The target is a nuclear transport factor 2 family protein from Streptomyces.

Target sequence: MGRNTETLQRFLALIESGAIEEALRLMDPEVVIHEAESLPYSGDFHGPEGFIRLAETVFGLATLSLSDVRLLEDGDTVISRSKAKFTARATGRVLETEVVELYTFRDARIIEIDAFYKDTHAVVEILRP

Starting nanobody, numbered sequentially along the chain: QVQLQESGGGLVQAGGSLRLSCKASGITLSRSTTTWYRQAPGKERELVALISIFGGTKTVDSVKGRFTISRDNVQNTVYLEMNNLKPEDTAVYYCNADGWLSDPNYWGQGTQVTVSS

Structure prediction before any mutation:
């Protein structure tokens, strides 16, 4: 198991447990998170503050849980593939889909997160007001 | 085992105030998003207010300026302060807590709020 894979596992565990401040320490101060262009939370989010802003936006619209997380390491990148369950807060509608995220590391810290959705259209539709 | 216990509901005259409480055991609310929902008879359950892990709050327009959500991390309790109550606020109010990226979310049993004219 590579160093970057272990770091990502720790990051995800800290997030899941709600230990957010500890999770943020695993991010490089210059981290960038890329979200798909059609989403209500699309764009680039800079720094740990940007990650918090992204999280506030997503979890204001829906609950989100991940399951069946599978990790594949290639060089400085760890690829995360998971099942994702969204529940829209406004309507209670549920979407089960899949997400792939590419985590790029520098000096054992996350410097980039690039998020890809199996069905971005479905996510847009579940979050439609 | 996780439990959410709502309290503070009751009968109040229009223009009055109530403070609802959601006390949790088995889950830490400062590590969760806590949401108040309400459901009037024959209506769909609707979001009223939420407070995030980070303490950020959101309220729906119909109650903005009248309702305030807050969290006491020591008491592991989330509050909904409801002022200037109207008959249309009559509903069962439910507390819900969900974690970041985790599957289970939890519901309380609800507390009745009745606003008489």
């Amino acid at each position: 198991m590579g160093r970057n894979t272990e770091t990502l596992q720790r990051f995800l565990a800290l997030i899941e447990s709600g230990a957010i401040e500890e999770a943020l320490r695993l991010m490089d101060p210059e981290v960038v998170i890329h979200e798909a262009e059609s989403l209500p939370y699309s764009g680039d989010f800079h720094g740990p503050e940007g990650f918090i802003r992204l999280a506030e936006t997503v979890f204001g619209l829906a609950t989100l849980s991940l399951s069946d997380v599978r990790l594949l390491e290639d060089g400085d990148t760890v690829i995360s593939r998971s099942k994702a369950k969204f529940t829209a807060r406004a309507t209670g509608r549920v979407l089960e889909t899949e997400v792939v995220e590419l985590y790029t590391f520098r000096d054992a810290r996350i410097i980039e997160i690039d998020a890809f959705y199996k069905d971005t259209h479905a996510v847009v539709e579940i979050l439609r007001p | 085992q996780v439990q959410l216990q709502e309290s503070g509901g009751g009968l109040v005259q229009a223009g009055g105030s109530l403070r609802l409480s959601c006390k949790a055991s088995g889950i830490t609310l400062s590590r969760s998003t806590t949401t108040w929902y309400r459901q009037a008879p024959g209506k769909e359950r609707e979001l009223v207010a939420l407070i995030s892990i980070f303490g950020g709050t959101k309220t729906v327009d119909s109650v903005k300026g009248r309702f305030t959500i807050s969290r006491d991390n020591v008491q592991n309790t989330v509050y909904l302060e409801m002022n200037n109550l109207k008959p249309e606020d009559t509903a069962v109010y439910y507390c819900n807590a969900d974690g970041w990226l985790s599957d289970p979310n939890y519901w309380g049993q609800g507390t009745q709020v009745t606003v008489s004219s």

All structures and binding effects described here are computed predictions, not experimental measurements.

## Mutant 1: W100→K

W100, in the binder's CDR3, rests on a hydrophobic patch formed by target I15, I20, F51, A55 and F59. With W100→K, predicted binding is far weaker, and the starting design remains the incumbent. No reliable pose emerges, probably because a charged lysine is costly to bury among nonpolar side chains.

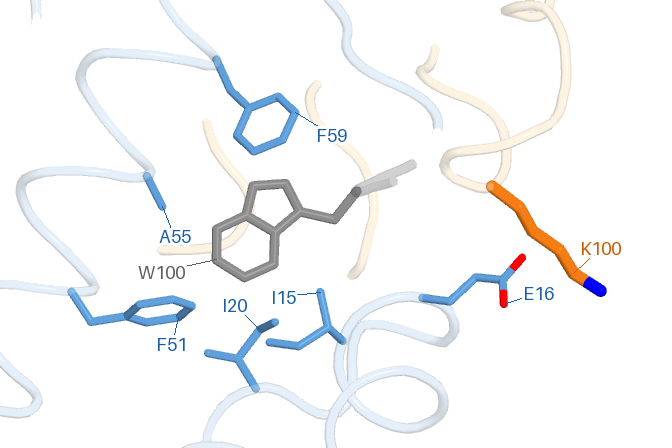
W100→K laid onto the earlier pose near target I15, I20 and F59, with the old side chain gray, the new one orange and target residues blue. Only one of the repeated predictions is pictured each time, with dashes for its possible hydrogen bonds; the text goes by what most predictions agree on, which may be fewer bonds.

## Mutant 2: W100→I and S102→Q

W100→I puts a smaller hydrophobe on that patch, while S102→Q lengthens a CDR3 residue that grazes target E16, L64 and S65. The pair is predicted to be harmless but no help, and is not kept. I100 retains target I15 and F59, and Q102 hydrogen-bonds to the E16 backbone. Their separate effects are unknown.

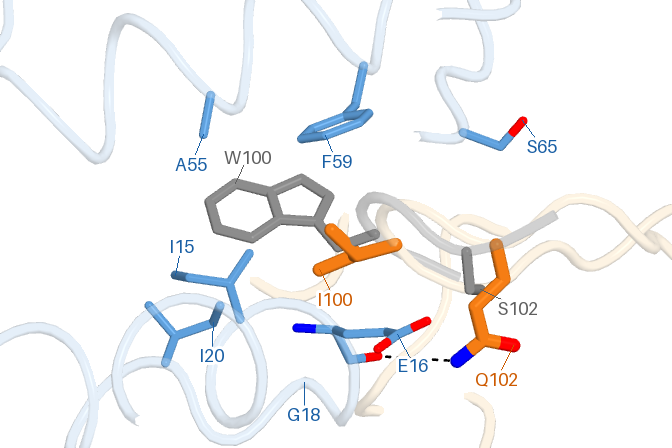
W100→I and S102→Q beside target I15, E16 and F59.

## Mutant 3: I53→V

I53→V trims a CDR2 residue that leans on target I20. The mutant comes out ahead in the prediction and becomes the incumbent. V53 has no lasting target contact, binder L47 loses target R89, and binder D103 loses its salt bridge to target K85. These losses do not explain the gain.

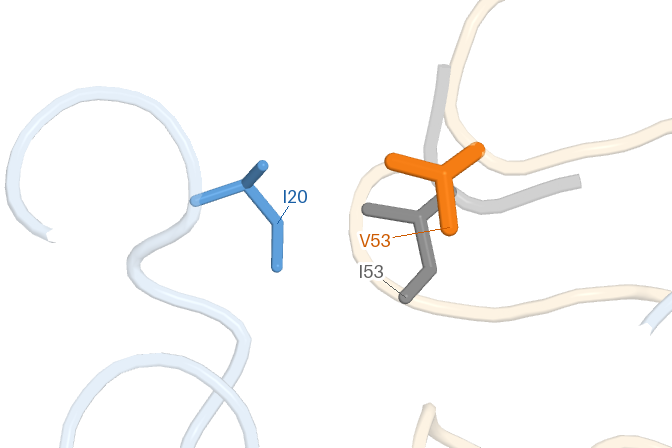
I53→V next to target I20.

## Mutant 4: W100→A

W100→A removes the ring system covering target I15, I20, A55 and F59. Predicted binding is stronger, and the mutation is carried forward. A100 still touches I15 and F59, while binder F54, V53 and L47 gain contacts with target I15, G18 and R89, respectively. A small nonpolar residue may let CDR2 settle closer to the patch.

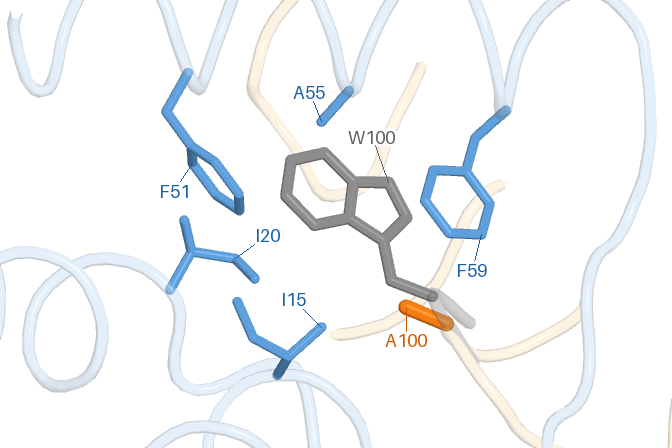
W100→A against target I15, I20, F51, A55 and F59.

## Mutant 5: S32→L and D103→E

S32→L changes a CDR1 residue with no persistent target contact, and D103→E extends a CDR3 acid that only brushes target S65 and K85. Together they are predicted to stabilize the complex, so both join the incumbent. E103 hydrogen-bonds to S65 and forms a salt bridge with K85, and binder R31 gains a hydrogen bond to the target's S17 backbone. Glutamate's reach may help, but L32, though still without a steady partner, could contribute indirectly.

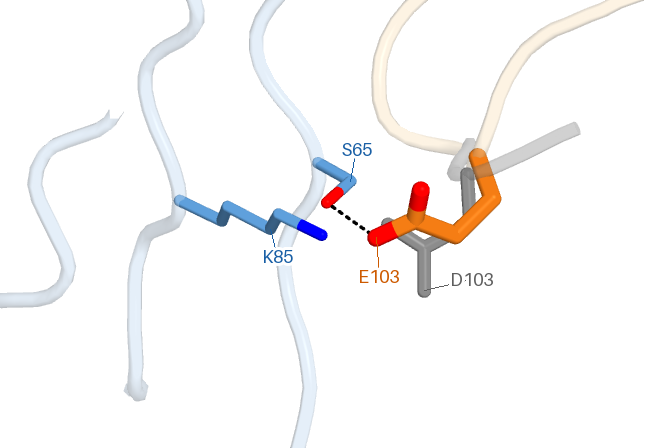
D103→E with target S65 and K85.

## Mutant 6: D98→N

D98 in CDR3 forms a salt bridge with target R89, and D98→N removes its charge while preserving its size. This mutant comes out far behind in the prediction. N98 hardly reaches target T63 and R89. Binder A100 and L101 both lose target F59, and L101 loses its backbone hydrogen bond with target L64. The salt bridge thus appears to hold the loop in place.

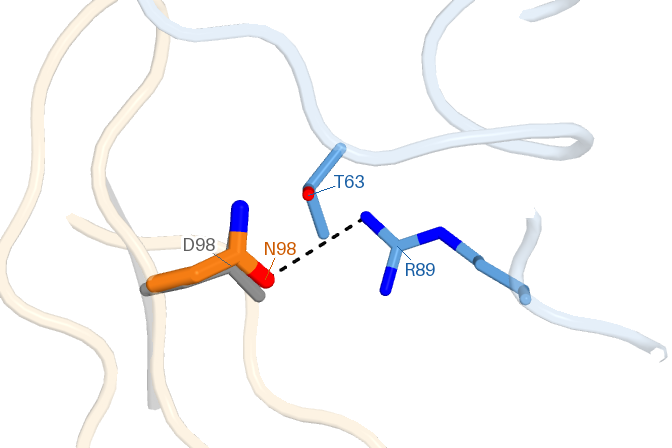
D98→N near target T63 and R89.

## Mutant 7: G99→R

G99→R adds a long, positive side chain at a CDR3 position with no stable target contact. It is predicted to be helpful and is retained. R99 merely skims target E16 and L64, but binder S102 gains a hydrogen bond to E16. Binder L47 loses target R89, and E103 its hydrogen bond to target S65. A stiffer loop or attraction to the acidic E16 might account for the benefit.

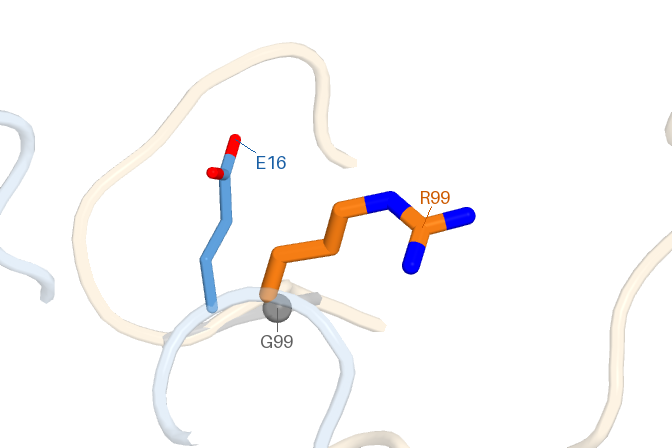
G99→R beside target E16.

## Mutant 8: E103→D

E103→D shortens the CDR3 acid that lies against target S65 and pairs with K85. Predicted binding is about the same, and the incumbent stands. D103 keeps the salt bridge and hydrogen-bonds to S65, although binder R31 loses its bond to target S17. Either acid seems to serve, which cautions against crediting glutamate alone for mutant 5.

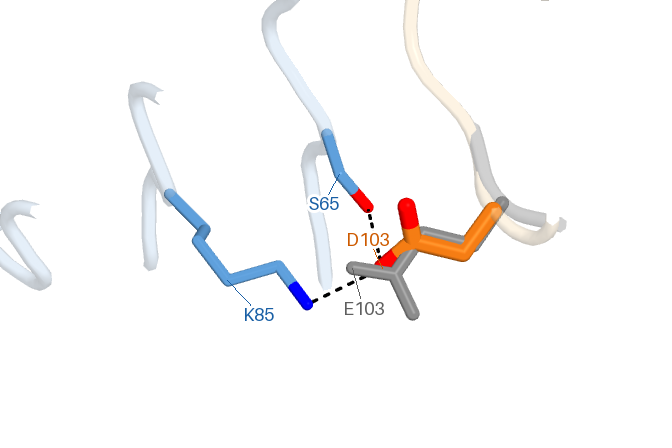
E103→D with target S65 and K85.

## Mutant 9: S52→F

S52 in CDR2 makes only glancing contact with target E56. Enlarging it through S52→F is predicted to destabilize the complex. The ring touches target E56, F59 and G60, but binder F54 loses target I15 and F59, and binder G56 loses its backbone hydrogen bond to E56. The added bulk seems to displace more valuable interactions than it makes.

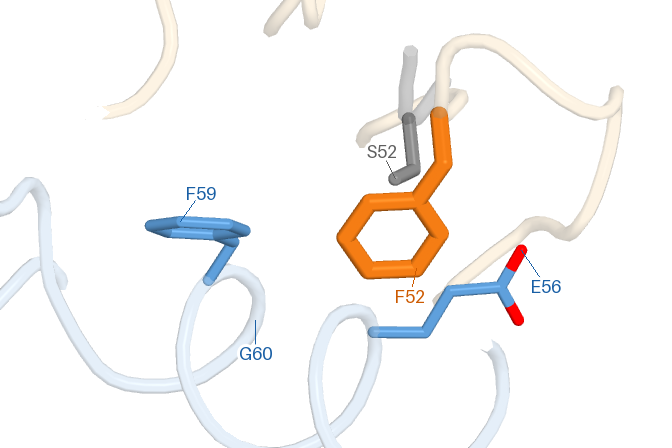
S52→F by target E56, F59 and G60.

## Mutant 10: S52→D

S52→D replaces the same serine, at the edge of target E56, with an acid. Predicted binding is much weaker, and the binder cannot be placed with confidence. Repulsion between neighboring carboxylates is a plausible cause.

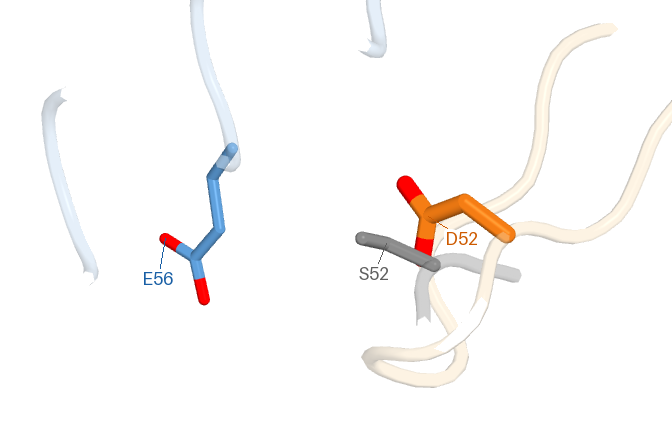
S52→D next to target E56.

## Mutant 11: F54→Y and G56→S

In CDR2, F54→Y adds a hydroxyl to the ring nestled against target I15, I20, A55 and F59. G56→S alters the glycine whose backbone bonds to target E56. The pair comes out behind in the prediction. Y54 keeps I20 but shifts to target I52 and E56, and binder S52 and S56 hydrogen-bond to E56. Binder L50 and V53 lose target R89 and G18, respectively. The hydroxyl may draw the ring off the nonpolar patch, though either mutation could be responsible.

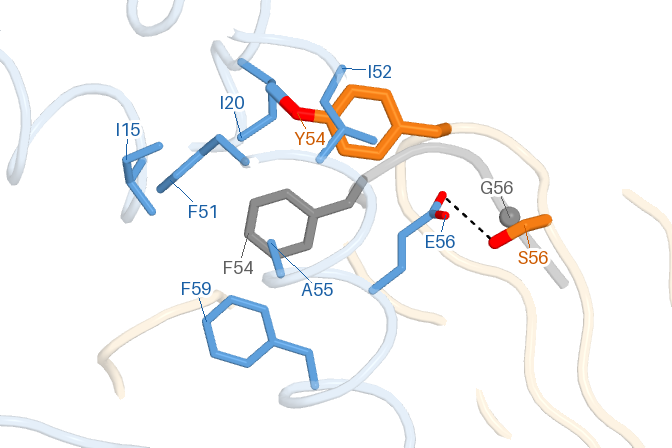
F54→Y and G56→S among target I15, I20, I52, E56 and F59.

## Mutant 12: R31→D

R31 in CDR1 lies along target S17, G18 and A19 and hydrogen-bonds to the S17 backbone. The charge reversal R31→D is predicted to be harmless, with no gain to carry forward. D31 only grazes S17 and G18, suggesting that arginine's contacts add little.

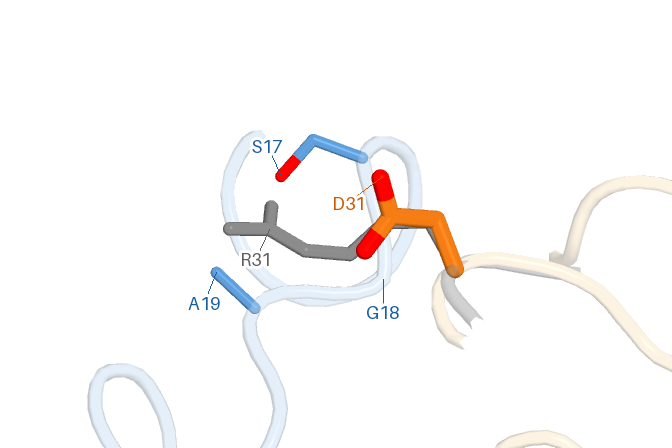
R31→D alongside target S17, G18 and A19.

## Mutant 13: R31→N

R31→N swaps the same arginine on the target's S17 to A19 stretch for a neutral amide. The mutant comes out level in the prediction, so R31 stays. N31 also makes scant contact, reinforcing the inference that neither charge nor length matters much here.

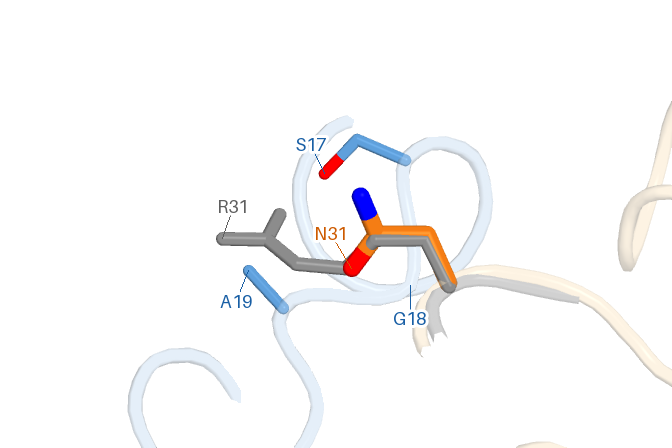
R31→N alongside target S17, G18 and A19.

## Mutant 14: E103→D and N105→S

E103→D again shortens the acid facing target S65 and K85, now with N105→S at a CDR3 position lacking any regular target contact. Predicted binding is essentially unchanged, and neither is adopted. D103 bonds to both S65 and K85, while S105 remains unengaged. Preserving the charge pair is probably enough.

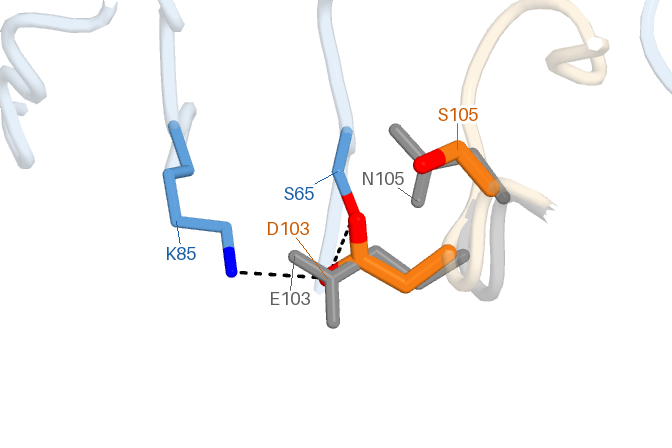
The E103→D and N105→S mutant near target S65 and K85.

## Mutant 15: S52→N and L101→V

S52→N enlarges the CDR2 serine bordering target E56. L101→V shortens a CDR3 residue that contacts target I15, F59, L64 and L66 and pairs backbone to backbone with the last two. The combination is predicted to be very harmful and yields no dependable pose. Valine may underfill the leucine's site, or asparagine may crowd CDR2; the effects cannot be separated.

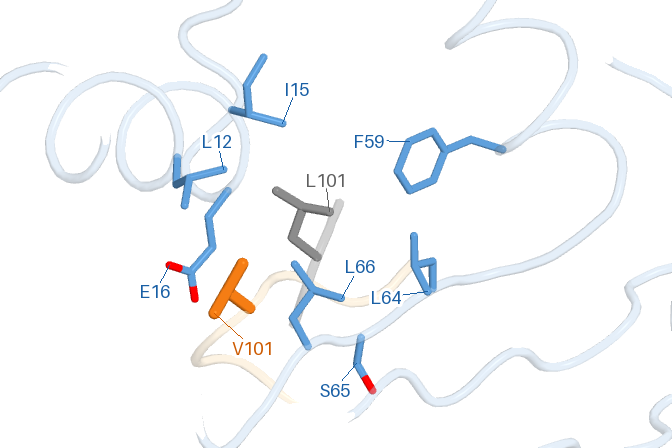
L101→V laid onto the earlier pose, with target I15, F59, L64 and L66.

## Mutant 16: R31→D and F54→H

R31→D, beside target S17, returns with F54→H, which changes the ring on target I15, I20, A55 and F59. The mutant falls far behind in the prediction, and its placement is uncertain. Since R31→D alone is tolerated, histidine is the likely cause, presumably being too polar for this patch.

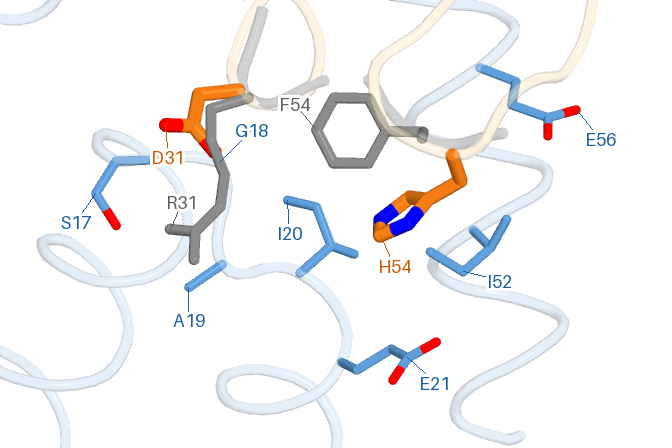
F54→H and R31→D laid onto the earlier pose, near target S17, G18, I20 and E56.

## Mutant 17: A100→W

A100→W restores the original tryptophan where alanine touches target I15 and F59. It is predicted to destabilize the complex greatly. W100 adds target A55, and binder S52, F54 and K58 gain contacts around target E56 and G60. However, F54 loses target I15, V53 loses G18, and L101 loses F59. Consistent with mutant 4, the large ring seems to keep its neighbors off the patch.

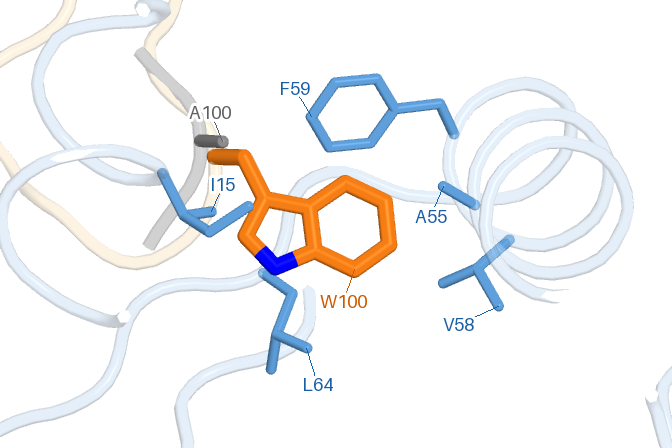
A100→W against target I15, A55, V58, F59 and L64.

## The resulting design

The best design is mutant 7, which carries S32→L, I53→V, G99→R, W100→A and D103→E. Its predicted binding is far stronger than the starting design's, and its interface is modelled with confidence.

Final sequence: QVQLQESGGGLVQAGGSLRLSCKASGITLSRLTTTWYRQAPGKERELVALISVFGGTKTVDSVKGRFTISRDNVQNTVYLEMNNLKPEDTAVYYCNADRALSEPNYWGQGTQVTVSS

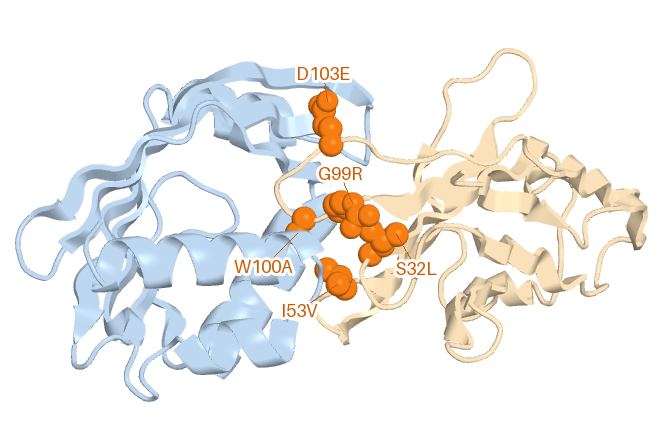
The whole final complex, with the target pale blue, the binder pale orange and the mutated side chains as orange spheres.

## What this target wants

The predictions favor a binder that covers the hydrophobic patch around target I15 and F59 with phenylalanine at 54 and leucine at 101, accompanied by a small nonpolar residue at 100. CDR3 appears to be secured by L101's backbone pairing with target L64 and L66, and by an acid at 98 facing target R89. At binder position 103, either aspartate or glutamate suits target K85. Valine at 53 and arginine at 99 are also favored, for less evident reasons, while position 31 is permissive.

The predictions argue against lysine or tryptophan at binder position 100, a neutral amide at 98, bulk or negative charge in place of S52, and probably a more polar ring at 54. Extra contacts from a larger side chain seem a poor trade when they pull F54 or L101 away from the patch.